# Designing a minibinder against a plasmid stabilization protein

The target is a plasmid stabilization protein from Pseudomonadota. Its site is a mostly helical surface that mixes nonpolar, polar and charged side chains.

Target sequence: MSRLELSLRARKDLQRLVDFLLPNDPEAAADTVNVIRQALTVLTHQPRIGRPAQGRLRELVIQRGNTGYVALYRVSIDLAEVEVLAIRHQRESGYHPGDL

Starting minibinder, 93 residues: NEVREEIKETADELEKELKKVGNKILLEALEEAREFAKKHPLEALAILYDLAISLAIFRLFGGSEGEIESQKTSLKIAKRARDLFKLYEEESQ

Here is the predicted structure of the unmutated complex.
Amino acid sequence: MSRLELSLRARKDLQRLVDFLLPNDPEAAADTVNVIRQALTVLTHQPRIGRPAQGRLRELVIQRGNTGYVALYRVSIDLAEVEVLAIRHQRESGYHPGDL
Amino acid sequence: NEVREEIKETADELEKELKKVGNKILLEALEEAREFAKKHPLEALAILYDLAISLAIFRLFGGSEGEIESQKTSLKIAKRARDLFKLYEEESQ
Repeated sequence: MSRLELSLRARKDLQRLVDFLLPNDPEAAADTVNVIRQALTVLTHQPRIGRPAQGRLRELVIQRGNTGYVALYRVSIDLAEVEVLAIRHQRESGYHPGDL
Repeated sequence: NEVREEIKETADELEKELKKVGNKILLEALEEAREFAKKHPLEALAILYDLAISLAIFRLFGGSEGEIESQKTSLKIAKRARDLFKLYEEESQ
């Protein structure tokens, strides 16, 4: 079972996602963080379940109703460590601001 | 005055939650927020907001009590801090 770590950037991304939801829908904010956590804990058992991304990185697609998130992560060579590097909203209509 | 009292009440509630998980770094940041409240209430509220969100995330990932209700309590404190920030930001303009 792999050890799961969140980078500083990933922790700040979670705060940003909560900040986006909390003013208008506090229950959605709480549910979003919990859904993301539950999805990320899958990586402790199946570190390669995410799709390959740039380089040696992988992406885990996380769905919550009609809203999606993507976690960018890496896996250590011995599979003992998984580090989540960033978390973002899934792009809308085939466009993601960070890809530009 | 009223904003300082509301900040104190929010900080007291957050302190109770922080002590349940025993995170020294977040407790030290809470004391910073209390000091800012004396002259910089909006900054204090922003710090309380960030701490409450950090605590909610810590509880889900850091091996805290692990209950969903504890995480929701931390987010309610965050919302209170944000609502107070908006209220007093508007009044200061």

All structures here are computer models, and every effect on binding is predicted from those models rather than measured. Each variant is made from the current lead, the best design so far, and compared with it. Changes always refer to binder residues.

1. What happens with F61Y+L75A, which adds a hydroxyl in binder helix 3 and shortens a side chain in helix 4? The starting design has no reliable placement on the target, so the old contacts are unknown. The pair is predicted to diminish binding, and the start remains the current lead. The variant's placement is also uncertain, leaving no contacts to explain the result.

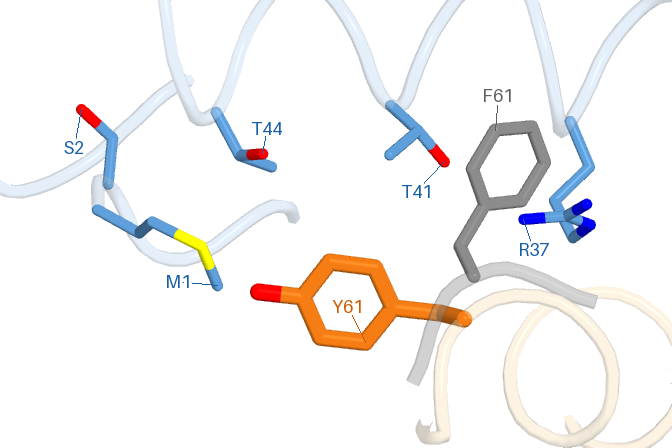
F61Y near target M1, S2, R37, T41 and T44, with the old binder overlaid on the new pose; the old side chain is gray, the new one orange and target residues blue. Dashes in these pictures mark polar contacts in a single prediction; the text counts only contacts that most of the models share.

2. Does I53F+L60R+F61I help, moving an aromatic ring along helix 3 and adding a positive charge at positions with no known contacts? This combination is predicted to diminish binding and is dropped. With the docking still unresolved, the cause cannot be traced.

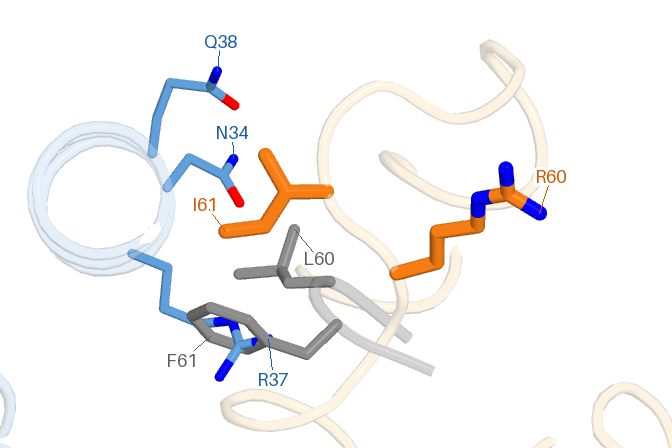
L60R and F61I near target N34, R37 and Q38, with the old binder overlaid on the new pose.

3. How does I57V+L75E fare, trimming one nonpolar residue and making another acidic? Neither has an established partner. The changes are predicted to diminish binding, so the start stays. Again the model offers no dependable interface to interpret.

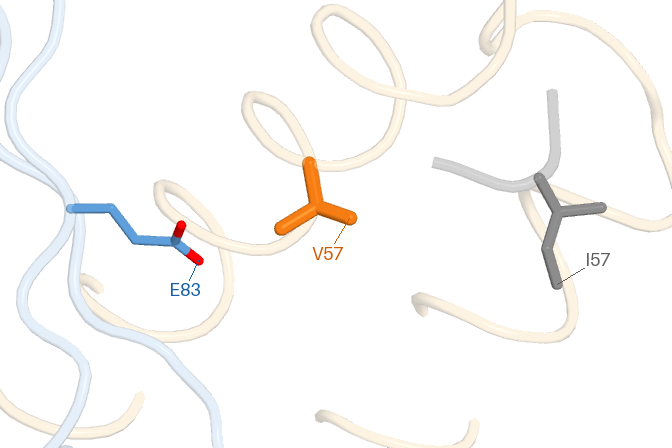
I57V and target E83, with the old binder overlaid on the new pose.

4. What follows from G66P, which replaces a loop glycine whose contacts are unknown? It is predicted to boost binding, and the variant becomes the current lead. The binder now has a well-defined placement, with P66 against target R37 and helices 3 and 4 along the site. Proline restricts the backbone far more than glycine does, so it may steady the loop between those helices while adding a surface for packing.

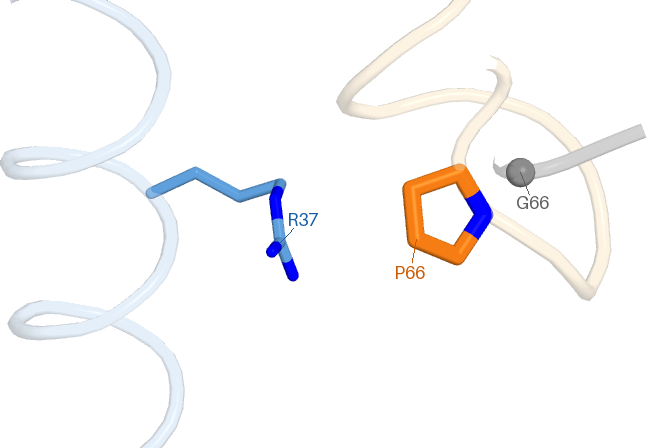
G66P beside target R37.

5. Is there room for the rings of K72Y+L75Y, where binder K72 grazes target A30 and binder L75 rests against it? The pair is predicted to diminish binding sharply, and the current lead stands. The variant has no reliable placement. Bulky tyrosines may crowd helix 4 against the target, though neither can be blamed alone.

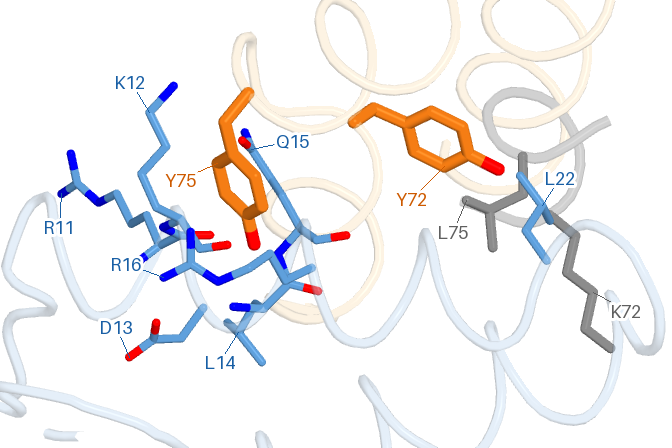
K72Y+L75Y overlaid on the earlier pose, with target R11 through R16 and L22.

6. What does Y49F+I57E do? Binder Y49 hydrogen-bonds to target D19 and lies against D19 and L22, while binder I57 meets target L14 and Q15. The variant is predicted to diminish binding greatly and is set aside. Its new contacts are uncertain, but removing the tyrosine hydroxyl and putting a charge beside a leucine are both plausible costs.

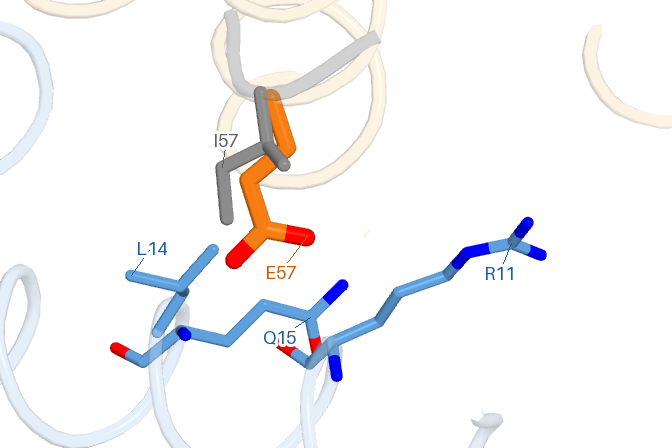
I57E overlaid on the earlier pose, near target R11, L14 and Q15.

7. Binder P66 touches target R37, and binder K79 lies along target L22 and P26; how does P66L+K79R compare? It is predicted to diminish binding strongly, so both old residues stay. The docking becomes uncertain, as it is with glycine at 66. That fits a role for proline in shaping the loop, although arginine's broader tip could also matter.

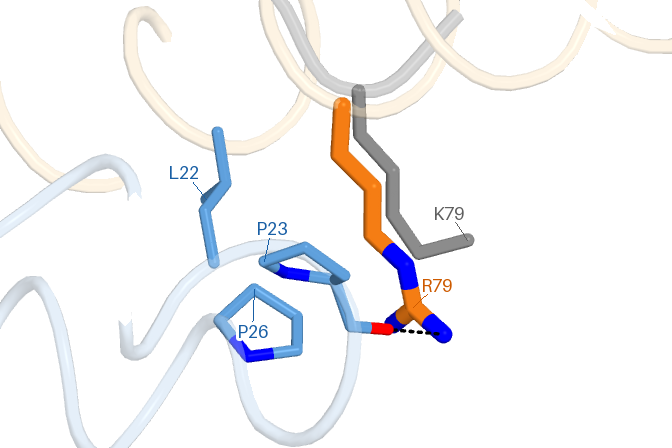
K79R beside target L22, P23 and P26.

8. What comes of Q71E+L75E, which puts acids in place of binder residues resting on target A30? These changes are predicted to diminish binding steeply and are not kept. No trustworthy interface emerges. Burying a carboxylate means stripping away its water, and an alanine methyl group probably offers little in return.

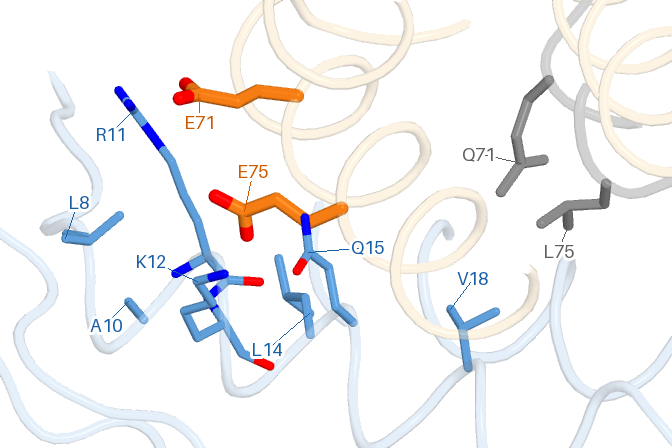
Q71E+L75E overlaid on the earlier pose, with target residues including R11, L14, Q15 and V18.

9. How does L75F fare alone, exchanging the leucine on target A30 for an aromatic ring? The change is predicted to diminish binding, and the current lead is retained. F75 reaches target V18, L22, A30 and V33, but binder I53 loses its contact with V18. In this setting the ring may gain its place at a neighbor's expense, so wider contact by one residue need not improve the whole interface.

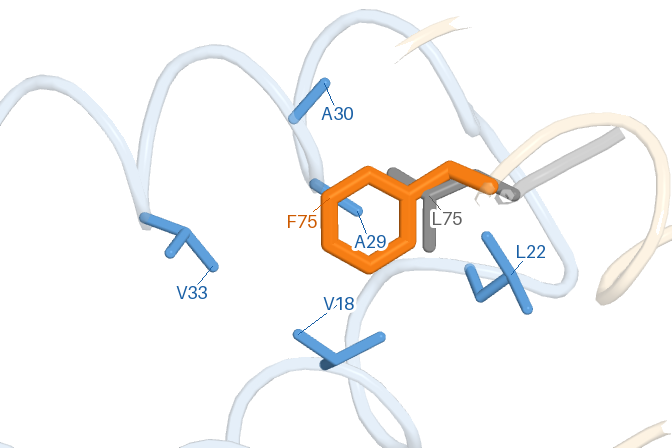
L75F among target V18, L22, A29, A30 and V33.

10. What is the effect of I57R+F61I? Binder I57 sits against target L14 and Q15, and binder F61 nestles among target L6, L14, R37 and L40. Together the changes are predicted to diminish binding severely, and neither is carried forward. The placement is unresolved. Arginine may bring charge into a largely nonpolar patch, while isoleucine may fill the ring's space poorly.

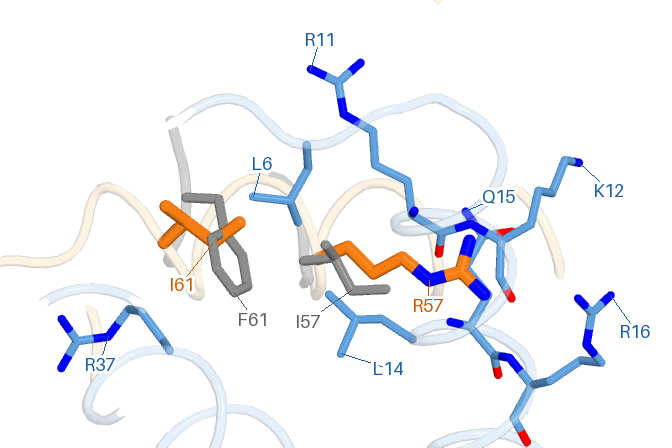
I57R+F61I overlaid on the earlier pose, with target residues including L6, L14, Q15 and R37.

11. Does the site suit I53Y+F61W, which enlarges the binder residue on target Q15 and V18 as well as the ring among target L6, L14, R37 and L40? This variant is predicted to diminish binding greatly and is discarded. Its contacts cannot be assigned, but one or both side chains may exceed the available space.

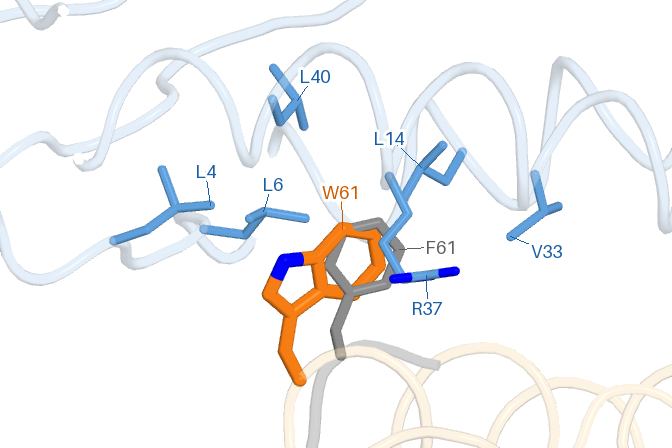
F61W among target L4, L6, L14, V33, R37 and L40.

12. What about Y49L+F61L+L75R? The old residues contact, respectively, target D19 and L22, the patch around target L14, and target A30. The trio is predicted to diminish binding sharply, leaving the current lead in place. No clear docking remains. Possible causes include the lost hydrogen bond to D19, less bulk at 61 and a charge facing alanine.

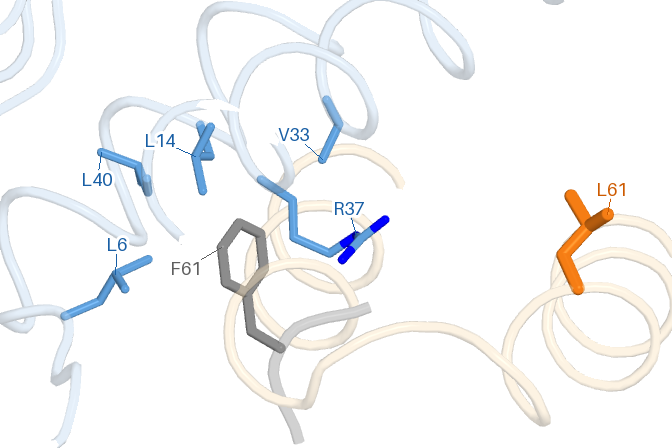
F61L overlaid on the earlier pose, near target L6, L14, V33, R37 and L40.

13. Binder S54 hydrogen-bonds to target Q15, so what does S54I bring? On its own it is predicted to diminish binding strongly, and serine stays. The variant cannot be placed reliably. Isoleucine is larger and has no hydroxyl, which suggests that this position needs the hydrogen bond, the small size or both.

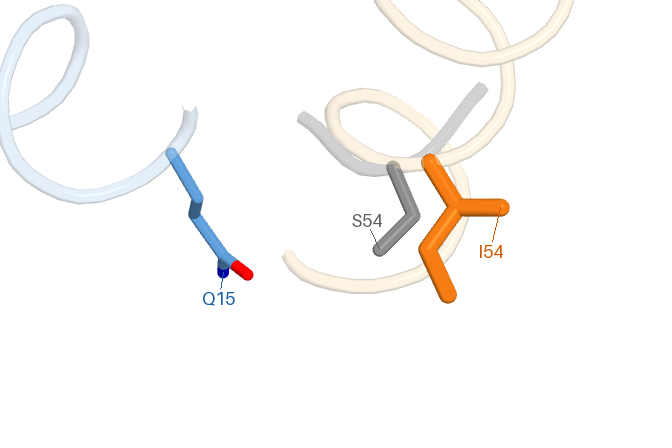
S54I beside target Q15.

14. How does L60F+Q71E perform, given that binder L60 lies on target V33, N34 and R37, and binder Q71 on target A30? The pair is predicted to diminish binding by a wide margin and is dropped. New contacts are uncertain. Q71E also appears in variant 8, hinting that an acid fits poorly there, but crowding by F60 could equally explain this result.

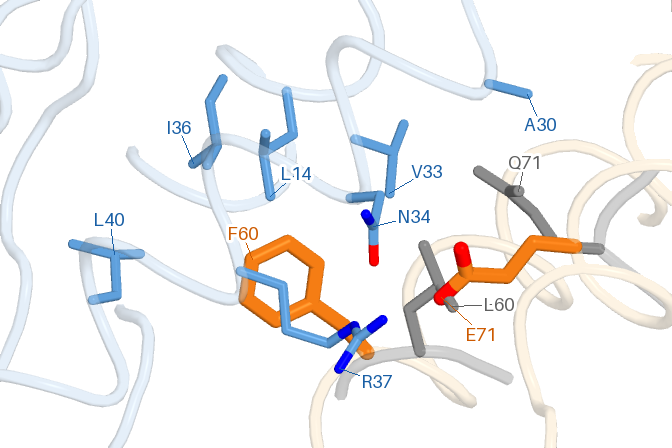
L60F+Q71E with target residues including A30, V33, N34 and R37.

15. What results from N23D+A56G+Q71A? Binder N23, in a loop, and A56, in helix 3, have no consistent target partners, while Q71 rests on target A30. The set is predicted to boost binding greatly, and all three changes enter the current lead. D23 and G56 still make no lasting contact, and A71 only brushes A30. Elsewhere, binder K72 gains packing against target E27 and a salt bridge to D31, and binder L75 reaches target A29. Smaller side chains may let helix 4 settle more closely, though no single change can take the credit.

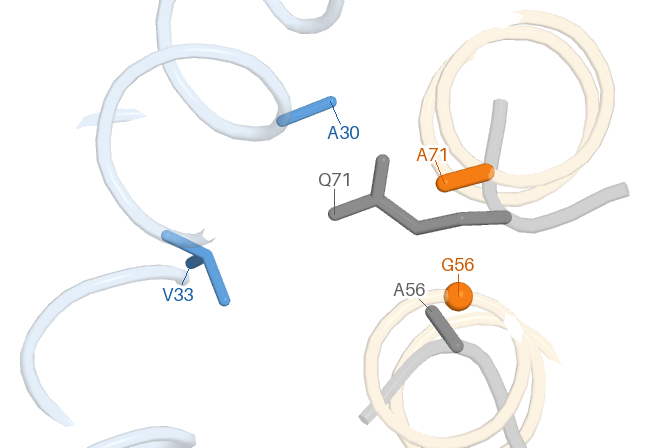
A56G and Q71A near target A30 and V33.

16. What happens with K72N, at the lysine that lies along target E27 and A30 and pairs with D31? The change is predicted to diminish binding steeply, so lysine is kept. The placement becomes unreliable. Short, neutral asparagine cannot form the salt bridge and probably cannot match the packing of lysine's long chain.

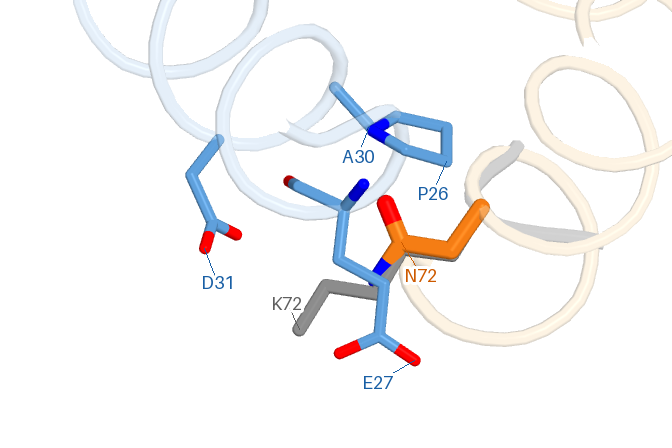
K72N overlaid on the earlier pose, near target P26, E27, A30 and D31.

17. How does L60T+I68E+K72F compare? Binder L60 contacts target V33 and N34, I68 meets N34, and K72 spans E27, A30 and D31. The variant is predicted to diminish binding severely and is set aside. The binder shifts: T60 just grazes target R37, while E68 and F72 have no consistent partners. Binder L75 also leaves target A29, and binder K76 leaves target P26 and E27. Losing nonpolar packing and a charge pair together probably loosens helix 4 from the site.

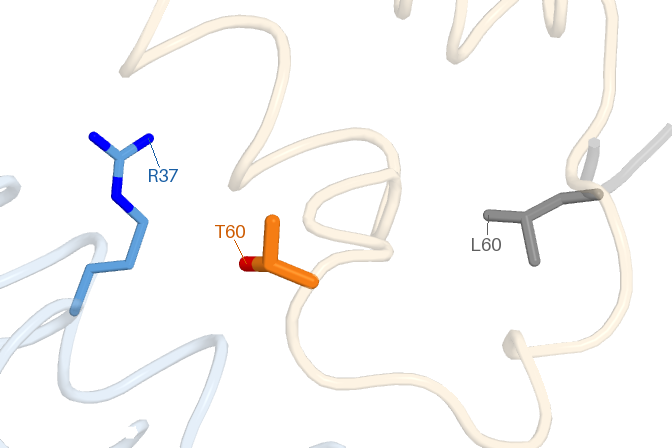
L60T near target R37, with the old binder overlaid on the new pose.

18. Binder A71 makes only light contact with target A30; what does the longer side chain of A71K do? It is predicted to diminish binding strongly, and alanine stays. K71 finds no stable partner, and the binder moves. Binder I53 loses target V18, K72 loses its salt bridge to target D31, and K76 loses its packing on target E27. A small residue at 71 seems to allow the neighboring contacts to form.

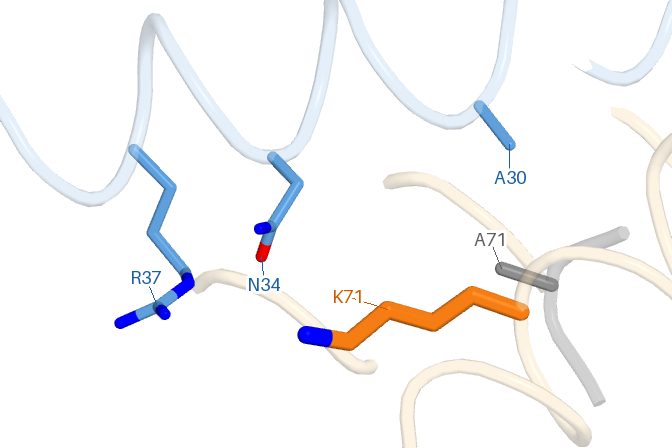
A71K near target A30, N34 and R37.

19. What follows from Y49K+L75F? Binder Y49 hydrogen-bonds to target D19 and lies against D19 and L22, while binder L75 covers target V18, P26, A29 and A30. The pair is predicted to boost binding and becomes the current lead. K49 forms a salt bridge with D19, and F75 keeps the leucine's partners. Binder D50 gains a backbone hydrogen bond to target Q15, I53 reaches target D19, and A78 meets target L22. Since L75F alone is unfavorable in variant 9, the gain may come from K49, or the ring may fit better in its altered surroundings; this variant cannot separate the two.

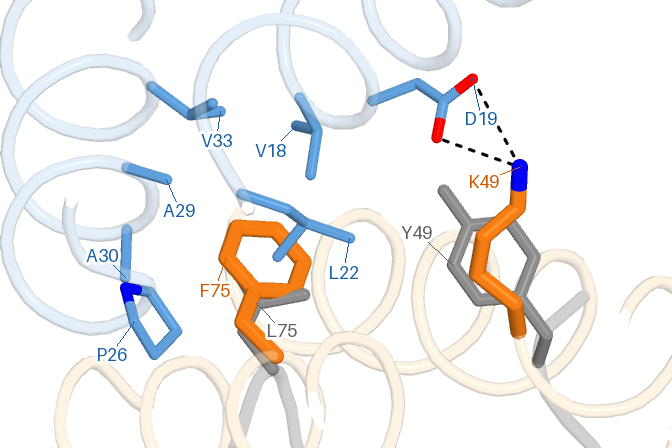
Y49K+L75F with target V18, D19, L22, P26, A29, A30 and V33.

The best design overall is variant 19, which carries N23D+Y49K+A56G+G66P+Q71A+L75F. Relative to the start, these changes are predicted to boost binding greatly, and the interface is modelled with confidence.

Final sequence: NEVREEIKETADELEKELKKVGDKILLEALEEAREFAKKHPLEALAILKDLAISLGIFRLFGGSEPEIESAKTSFKIAKRARDLFKLYEEESQ

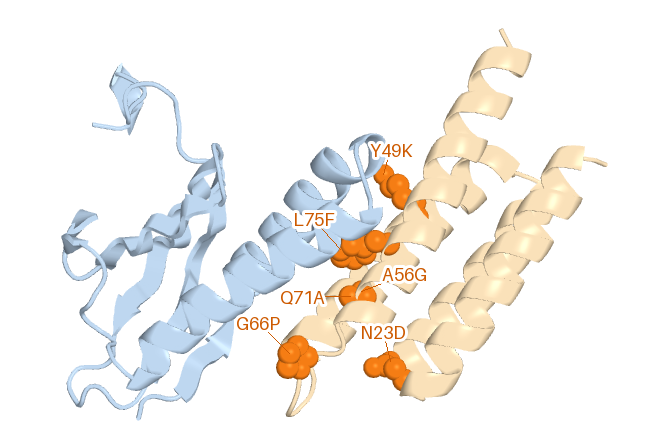
The whole final complex, with the target pale blue, the binder pale orange and side chains that differ from the start as orange spheres.

The predictions favor a binder that presents a nonpolar center on helices 3 and 4. Binder I53 and I57 cover the area around target Q15 and V18, while L60 and I68 flank target N34. Binder F61 fits among target L6, L14, R37 and L40, and every replacement for it fares worse, though always alongside other changes. Position 75 suits leucine or, depending on its surroundings, phenylalanine.

Around that center, the models favor lysines facing target acids: K49 with D19, K72 with D31 and K76 with E27. They also favor a small hydrogen-bonding serine at 54, proline in the loop at 66 and a compact alanine at 71. Binder A78, K79 and R82 complete the edge near target L22 and P23. The predictions argue against a bulky nonpolar residue at 54, a long charged one at 71 and loss of the lysine at 72. Less directly, because the evidence comes from combined changes, they discourage charges at 57, 60, 68 or 75 and aromatic rings at 53 or 60.